# Fitting a helical minibinder to a hemerythrin-like protein

The starting design is a 94-residue minibinder that lays three helices against a largely helical face of its target, a hemerythrin-like domain-containing protein from Pseudomonadota.

Starting binder: SDEEEAMSYYEQYAGKGSPPLIFINYLVVLLYRKIYGSKDKLNKKEIKKDIKLIKEIIKFINKILPKLSKKEKKKAKKLIKTLKKLIKILKKKL

Target, possibly one domain of the protein: MTETQGLQWTDAFLLGYEPMDDTHREFVEIVDKLLTCPDAEMAGLLQAFITHAEAHFGLENTWMEETGFPPRDCHISEHKAVMESAVQVEDLVRSGDFATGREFAAELANWFPGHADYLDSALAQWMAKRKLGGVPVVLRRNLQFER

Modelled complex:
């Protein structure tokens, strides 16, 4: 049982934060694997990255569009640039250009802290307030309310 | 207000040390290398796809341009100039 409306907001974070936290762990894990993997594994790891990023960016983009998140244009565009770059890099890696694959992984590592600290944090706070409107909405099997 | 708070995070990101063009710039570098480095390997279908993508990137940069710092506006205009040159090169290959 949740203690307060803030604990329910934590449960709304579970939809917005828990998937984001898992995504952040997966992101760091995939990027590290891309930096360190044998060349033969790189294309598969890029495909896994694209699949995961499509799901997570897609969810975030939908939230931003539906709620009118004020900085959504820039946030969505960063997601789009990452995805387009990933597709281009995957083609290059499949053609044997593994150095560009590792370069892409390094670029992701350089980019991610700022994106997370500023844009994802802002979106998470926005979504908790906006999606729940201060009133809890149960979006998981046994949850959840806004703070 | 919630809108002001959300914009505050973005303004900190865009204006103070994390320009929103980092991955756009990288994508432009990838396209530049592809077009100059592998120019003999592009068929017409690939060329049309790249022109479409480059036009979309230009449209997006123009959309965010008013929100960029003076320094980032200068970088953004340079990127647009480069992208327009890439379109010209690609059209000559059609």
């Amino acid at each position: 049982m949740t203690e307060t409306q803030g604990l329910q907001w934590t449960d709304a974070f579970l939809l917005g934060y828990e998937p984001m936290d898992d995504t952040h762990r997966e992101f760091v894990e995939i990027v590290d694997k891309l930096l360190t993997c044998p060349d033969a594994e790189m294309a598969g790891l890029l495909q896994a990255f694209i699949t995961h990023a499509e799901a997570h960016f897609g969810l975030e983009n939908t939230w931003m569009e539906e709620t009118g998140f004020p900085p959504r244009d820039c946030h969505i565009s960063e997601h789009k640039a990452v995805m387009e770059s990933a597709v281009q890099v995957e083609d290059l890696v499949r053609s044997g250009d593994f150095a560009t694959g590792r370069e892409f992984a390094a670029e992701l590592a350089n980019w991610f802290p700022g994106h997370a600290d500023y844009l994802d944090s802002a979106l998470a706070q926005w979504m908790a307030k906006r999606k729940l409107g201060g009133v809890p909405v149960v979006l998981r099997r046994n949850l959840q309310f806004e703070r | 207000s919630d809108e002001e708070e959300a914009m505050s995070y973005y303004e900190q990101y865009a204006g103070k040390g994390s320009p929103p063009l980092i991955f756009i710039n990288y994508l432009v570098v990838l396209l530049y290398r592809k077009i100059y480095g592998s120019k003999d390997k592009l068929n017409k279908k690939e060329i049309k796809k790249d022109i479409k993508l480059i036009k979309e990137i230009i449209k997006f940069i123009n959309k965010i341009l008013p929100k960029l710092s003076k320094k980032e506006k200068k970088k953004a205009k340079k990127l647009i100039k480069t992208l327009k040159k890439l379109i010209k090169i690609l059209k000559k290959k059609l």

Binder helix 1 touches target P70, Y118 and W126, among others. Helix 2 covers the patch around target V82, F104 and W111, while helix 3 meets target D73, C74 and E84. Every binder residue discussed is numbered 64 or lower, and every target residue 69 or higher.

All structures and effects on binding are computed predictions, not measurements.

## G15->A and I24->T

What do alanine in helix 1 and threonine in helix 2 do?

Result: Computed binding goes up, and both replacements are kept. Binder I24 rests on target A81, which the smaller, polar threonine only grazes, and binder I64 leaves target C74. These contacts do not explain the gain. Position 15 makes no lasting contact, though alanine may steady its helix.

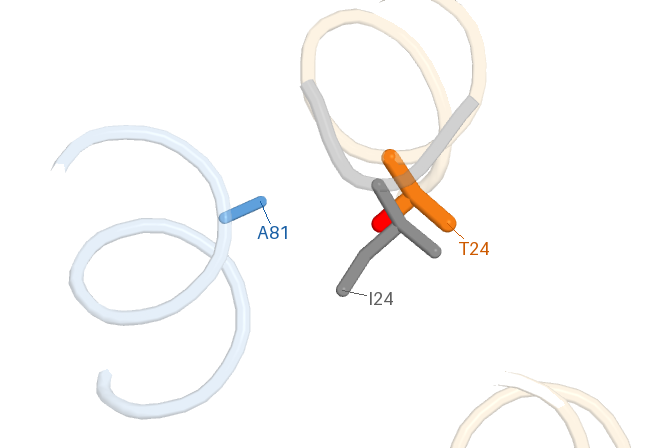
I24->T beside target A81, with the old side chain gray, the new one orange and the target blue. Dashes in these pictures mark polar contacts in a single prediction; only those that persist from model to model count as bonds in the text.

## Q12->H and L53->Y

How do two ring-bearing side chains fare?

Result: The predicted effect is strongly negative, so neither stays. Y53 retains leucine's contact with target E84 and adds a hydrogen bond to the A81 backbone. However, H12 loses glutamine's contacts with target Y118 and Q144, while binder Y13 and K16 lose packing against E78 and Y118 respectively. A loosened helix 1 may outweigh the new bond.

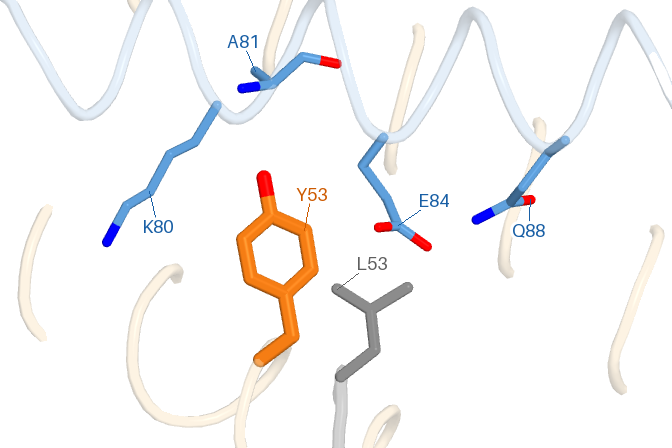
L53->Y among target K80, A81, E84 and Q88.

## P20->G, F23->M and L42->M

What follows from a glycine and two methionines?

Result: The modelled interface improves, making this the best design so far. M23 keeps phenylalanine's contacts with target A81, V82, F104, E107, L108 and W111, losing only S85, and binder Y13 gains target H115. Position 20 still skims E78, and 42 has no steady partner. Flexible methionine may fit this mostly hydrophobic patch better, but its effect is not isolated.

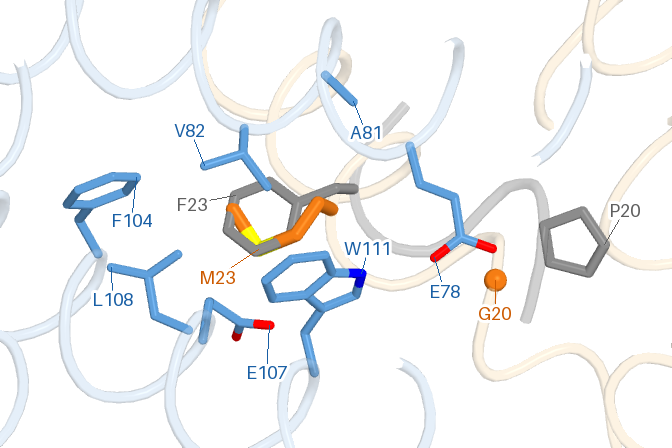
F23->M and P20->G near target E78, V82, F104 and W111.

## E3->Q and L27->F

What happens with one charge fewer and one ring more?

Result: This mutant is far inferior by the score and is dropped. Q3 still meets target P70 and W126. F27 adds S85 to leucine's contact with E84, but binder Y13 loses H115. The bulkier ring may disturb how the binder sits.

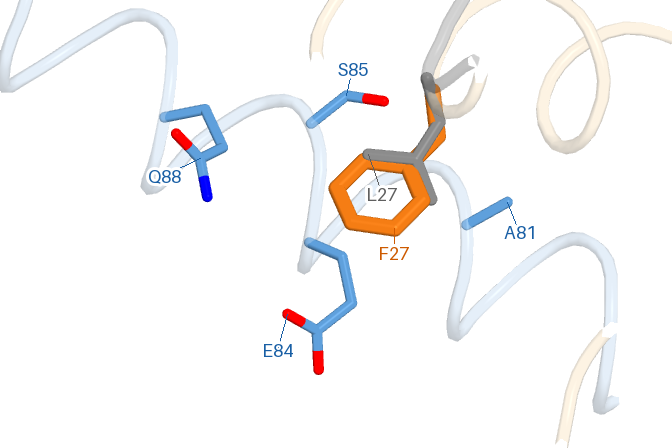
L27->F beside target A81, E84, S85 and Q88.

## E3->D and M7->L

Do conservative replacements in helix 1 matter?

Result: Computed binding is about level, and neither is adopted. The shorter D3 keeps target P70 but loses W126. Leucine covers P70 and P71 as methionine does, suggesting that either hydrophobic side chain suits these prolines.

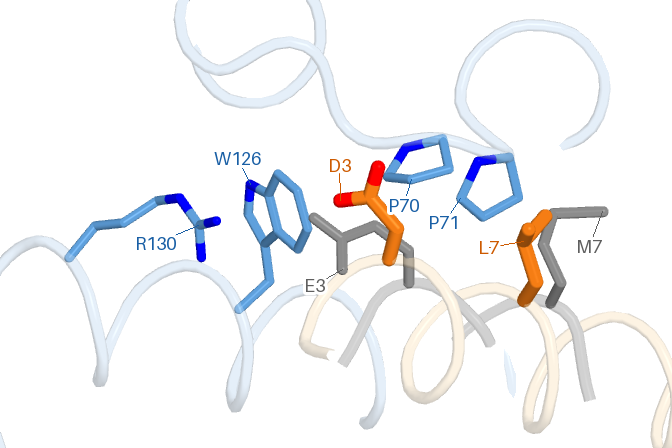
M7->L and E3->D near target P70, P71 and W126.

## L27->A and K63->A

What does trimming these side chains do?

Result: The pair is expected to hurt badly and is discarded. A27 gives up target E84 and only brushes S85 and Q88. A63 loses lysine's salt bridge to D73 and its contact with C74. Either loss could outweigh binder L30's new contact with Q88.

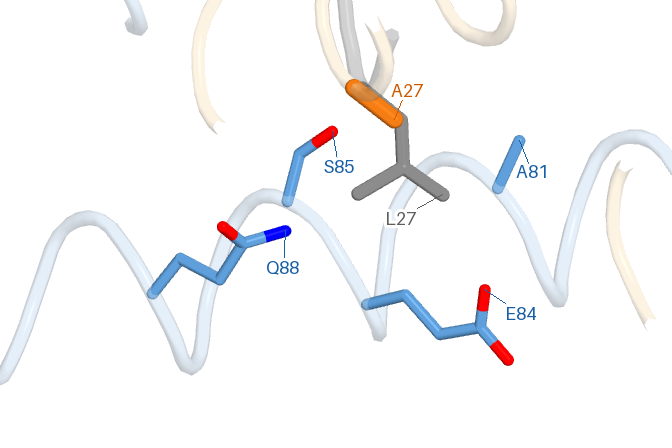
L27->A near target E84, S85 and Q88.

## D2->E, E3->K and E56->K

How do a longer acid and two charge reversals fare?

Result: The predicted effect is roughly neutral, so the best design so far stands. E2 keeps target W126 and the R130 salt bridge, but its bridge to K129 becomes simple packing. K3 still touches P70 and W126. K56 loses glutamate's bridge to K80, which appears dispensable here.

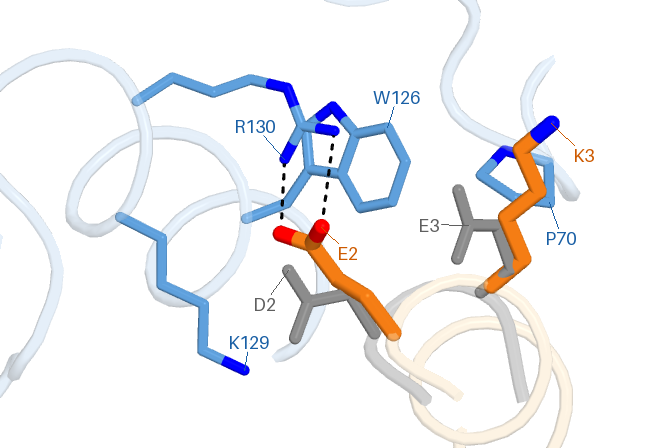
D2->E and E3->K beside target P70, W126, K129 and R130.

## L27->V and L30->M

What if other hydrophobic residues replace these leucines?

Result: The modelled interface deteriorates sharply, and the leucines stay. L27 lies against target E84, and L30 against S85 and V89. The mutant cannot be placed reliably, so its contacts are unknown, but hydrophobic character alone seems insufficient.

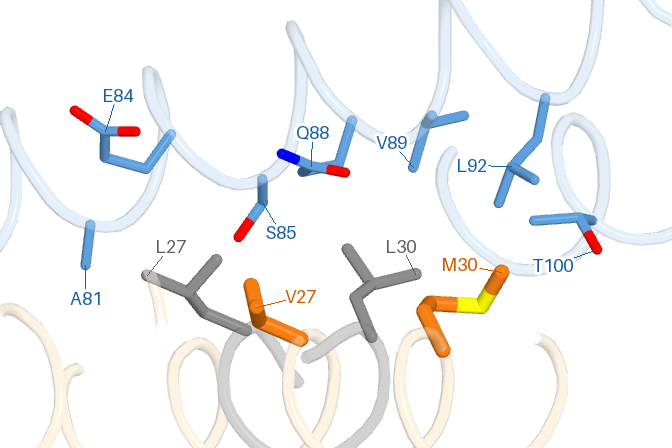
L30->M and L27->V with target E84, S85, Q88 and V89.

## E3->M and K16->E

What comes of moving a negative charge along helix 1?

Result: Computed binding goes down steeply, and the mutant is set aside. Beforehand, E3 touches target P70 and W126, and K16 touches Y118. Afterwards, no dependable binding arrangement emerges, leaving the cause unresolved.

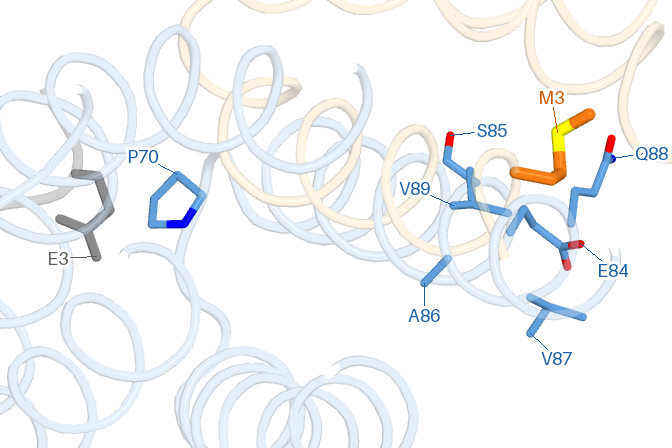
E3->M, with the mutant overlaid on the earlier pose, and target residues including P70, E84 and Q88.

## A6->K and Y26->F

How does adding a lysine while removing a hydroxyl play out?

Result: The mutant is about equal by the score and is not kept. F26 loses tyrosine's hydrogen bond to target E103 but retains its packing and adds S85 and V89, perhaps compensating. K6 loses alanine's contacts with F69 and P70, and binder D2 lets go of W126, K129 and R130.

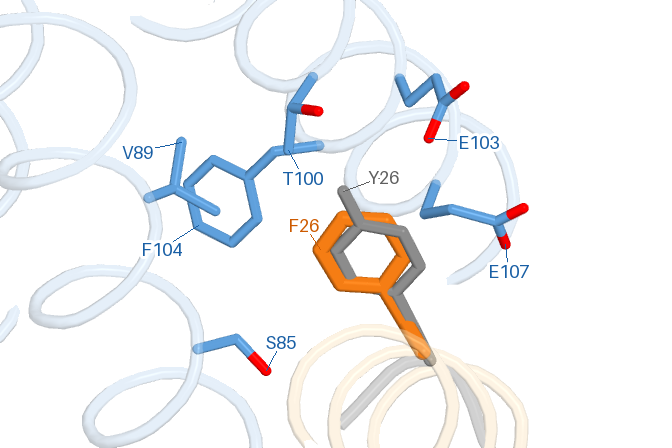
Y26->F among target S85, V89, E103, F104 and E107.

## E3->I and Y10->F

What does a less polar helix 1 do?

Result: These replacements are expected to hurt greatly and are rejected. The original E3 meets target P70 and W126, while Y10 nestles against P71, C74 and L119. The mutant's placement is uncertain. Y10 shows no hydrogen bond to the target, so the contacts do not establish a need for its hydroxyl.

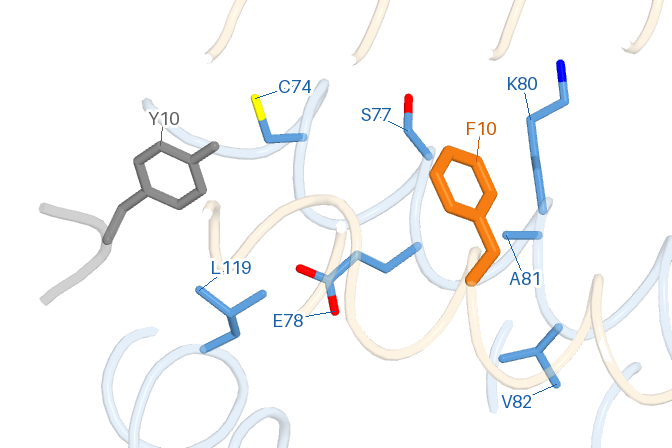
Y10->F, with the mutant overlaid on the earlier pose, and target residues including C74, E78 and L119.

## Y9->F, L53->N and F60->P

How do a lost hydroxyl and two helix 3 replacements combine?

Result: The modelled interface scores much the same, and none is carried forward. F9 keeps target A122 but trades Q125, including a hydrogen bond, for Y118. N53 adds a hydrogen bond to E84, while P60 keeps S77 and loses C74. Binder I64 picks up C74, and binder K34 and D50 hydrogen-bond to Q88, possibly offsetting the losses.

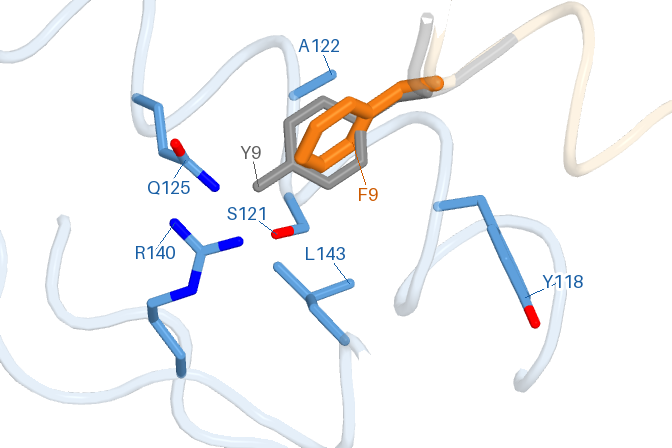
Y9->F near target Y118, A122 and Q125.

## G20->P, M23->F and T24->I

What if helix 2 returns to its starting sequence?

Result: Computed binding goes down, so G20, M23 and T24 remain. P20 skims target E78 as glycine does, F23 regains S85, and I24 sits more fully on A81. The added contact does not explain the decline, though the smaller or more flexible residues may settle more easily.

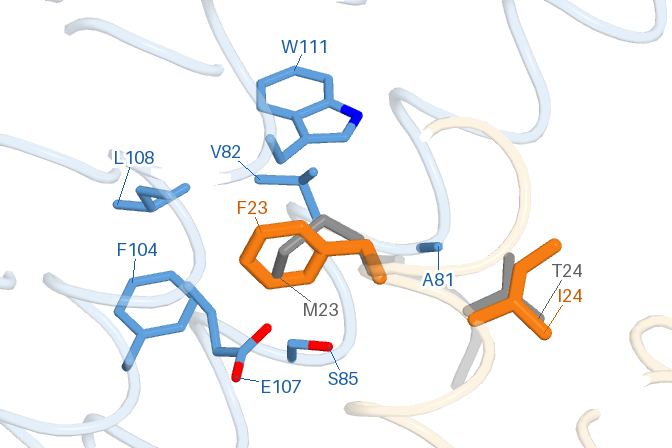
M23->F and T24->I against target A81, S85, F104 and W111.

## D2->Q, L31->A and F60->N

What do two amides and an alanine bring?

Result: The predicted effect is heavily negative, and all three are dropped. Neutral Q2 touches target W126 and K129 but loses both salt bridges. Position 31 still grazes Q88. N60 keeps C74 and hydrogen-bonds to S77 and the D73 backbone. Binder L53 gains K80, while binder D50 approaches the like-charged E84. That repulsion may contribute, since the A6->K, Y26->F mutant loses the same bridges without a clear penalty.

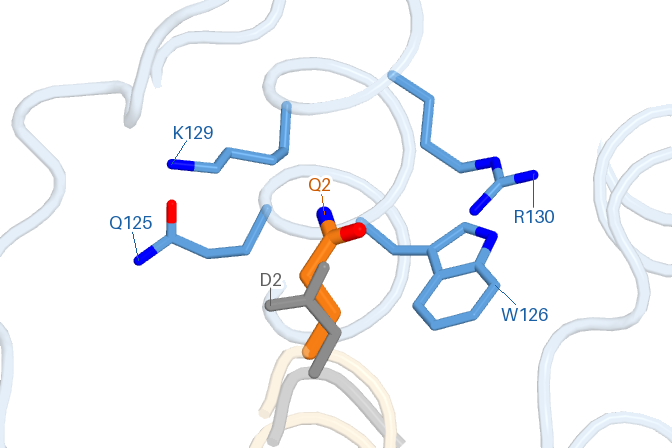
D2->Q beside target W126, K129 and R130.

## Y9->A and A14->L

What does redistributing bulk along helix 1 do?

Result: The pair is expected to help, and this becomes the best design so far. Y9 rests on target A122 and hydrogen-bonds to Q125, whereas alanine only brushes Y118 and A122. Position 14 has no steady target contact either way. The contacts do not explain the gain, which might arise within the binder's own fold.

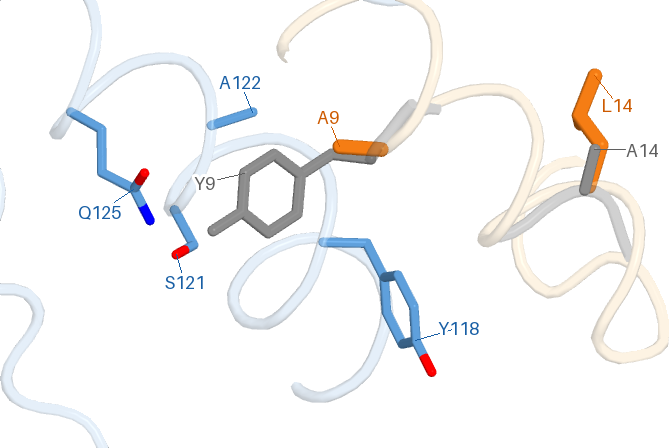
Y9->A and A14->L with target Y118, A122 and Q125.

## Y10->G and L30->Y

What if helix 1 loses a tyrosine and helix 2 gains one?

Result: The modelled interface deteriorates severely, so neither is kept. No trustworthy placement emerges. Glycine removes the ring that meets target P71, C74 and L119 and may weaken the helix, while tyrosine may crowd leucine's site at S85 and V89.

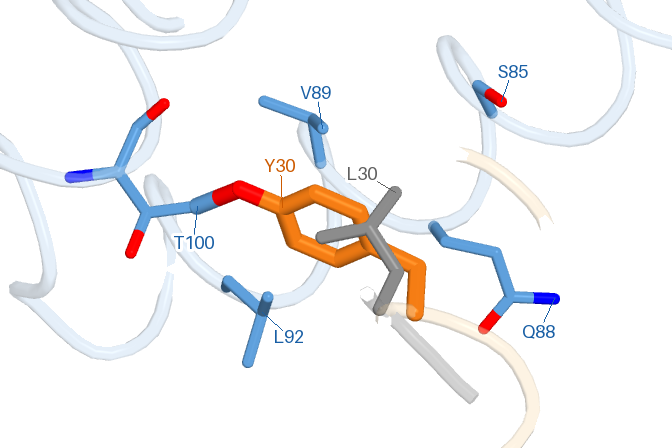
L30->Y near target S85, Q88, V89 and L92.

## P19->M, Y26->F and L53->M

How do these three nonpolar replacements fare?

Result: Computed binding hardly moves, and the best design so far stands. P19 grazes target W111, whereas M19 reaches Y118. F26 again exchanges the E103 hydrogen bond for contact with S85 and V89, and M53 meets E84 as leucine does.

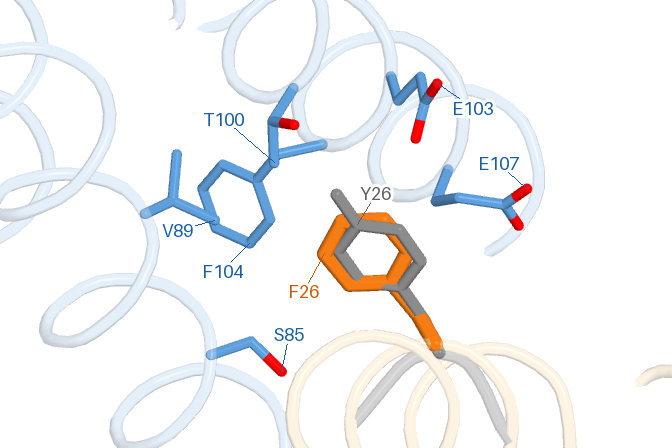
Y26->F with target S85, V89, E103 and F104.

## The final design and what the target wants

The overall best carries Y9->A, A14->L, G15->A, P20->G, F23->M, I24->T and L42->M. Its predicted binding is far better than the start's, and its interface is modelled with confidence.

Final binder: SDEEEAMSAYEQYLAKGSPGLIMTNYLVVLLYRKIYGSKDKMNKKEIKKDIKLIKEIIKFINKILPKLSKKEKKKAKKLIKTLKKLIKILKKKL

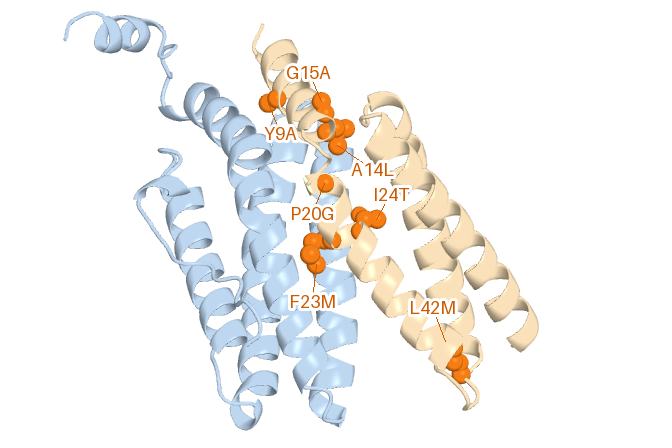
The final complex, with the target pale blue, the binder pale orange and side chains that differ from the start as orange spheres.

The predictions favor a largely hydrophobic face on helix 2: I22 and flexible M23 at the target's W111 patch, tyrosine or phenylalanine at 26 against F104, and leucines at 27 and 30 along E84, S85 and V89. On helix 1, they favor keeping Y10 against target P71, C74 and L119, with Y13 hydrogen-bonded to E78 and Q12 against Y118. Alanines at 9 and 15 and leucine at 14 belong to the favored combinations despite making little contact.

Binder D2, E5, R33 and K63 supply surrounding salt bridges, though none is shown to be essential. The predictions argue against resizing L27 or L30, replacing Y10, or weakening the contacts of Q12 and K16 with target Y118. Each warning rests on mutants with several replacements, so the blame on any one position remains an inference.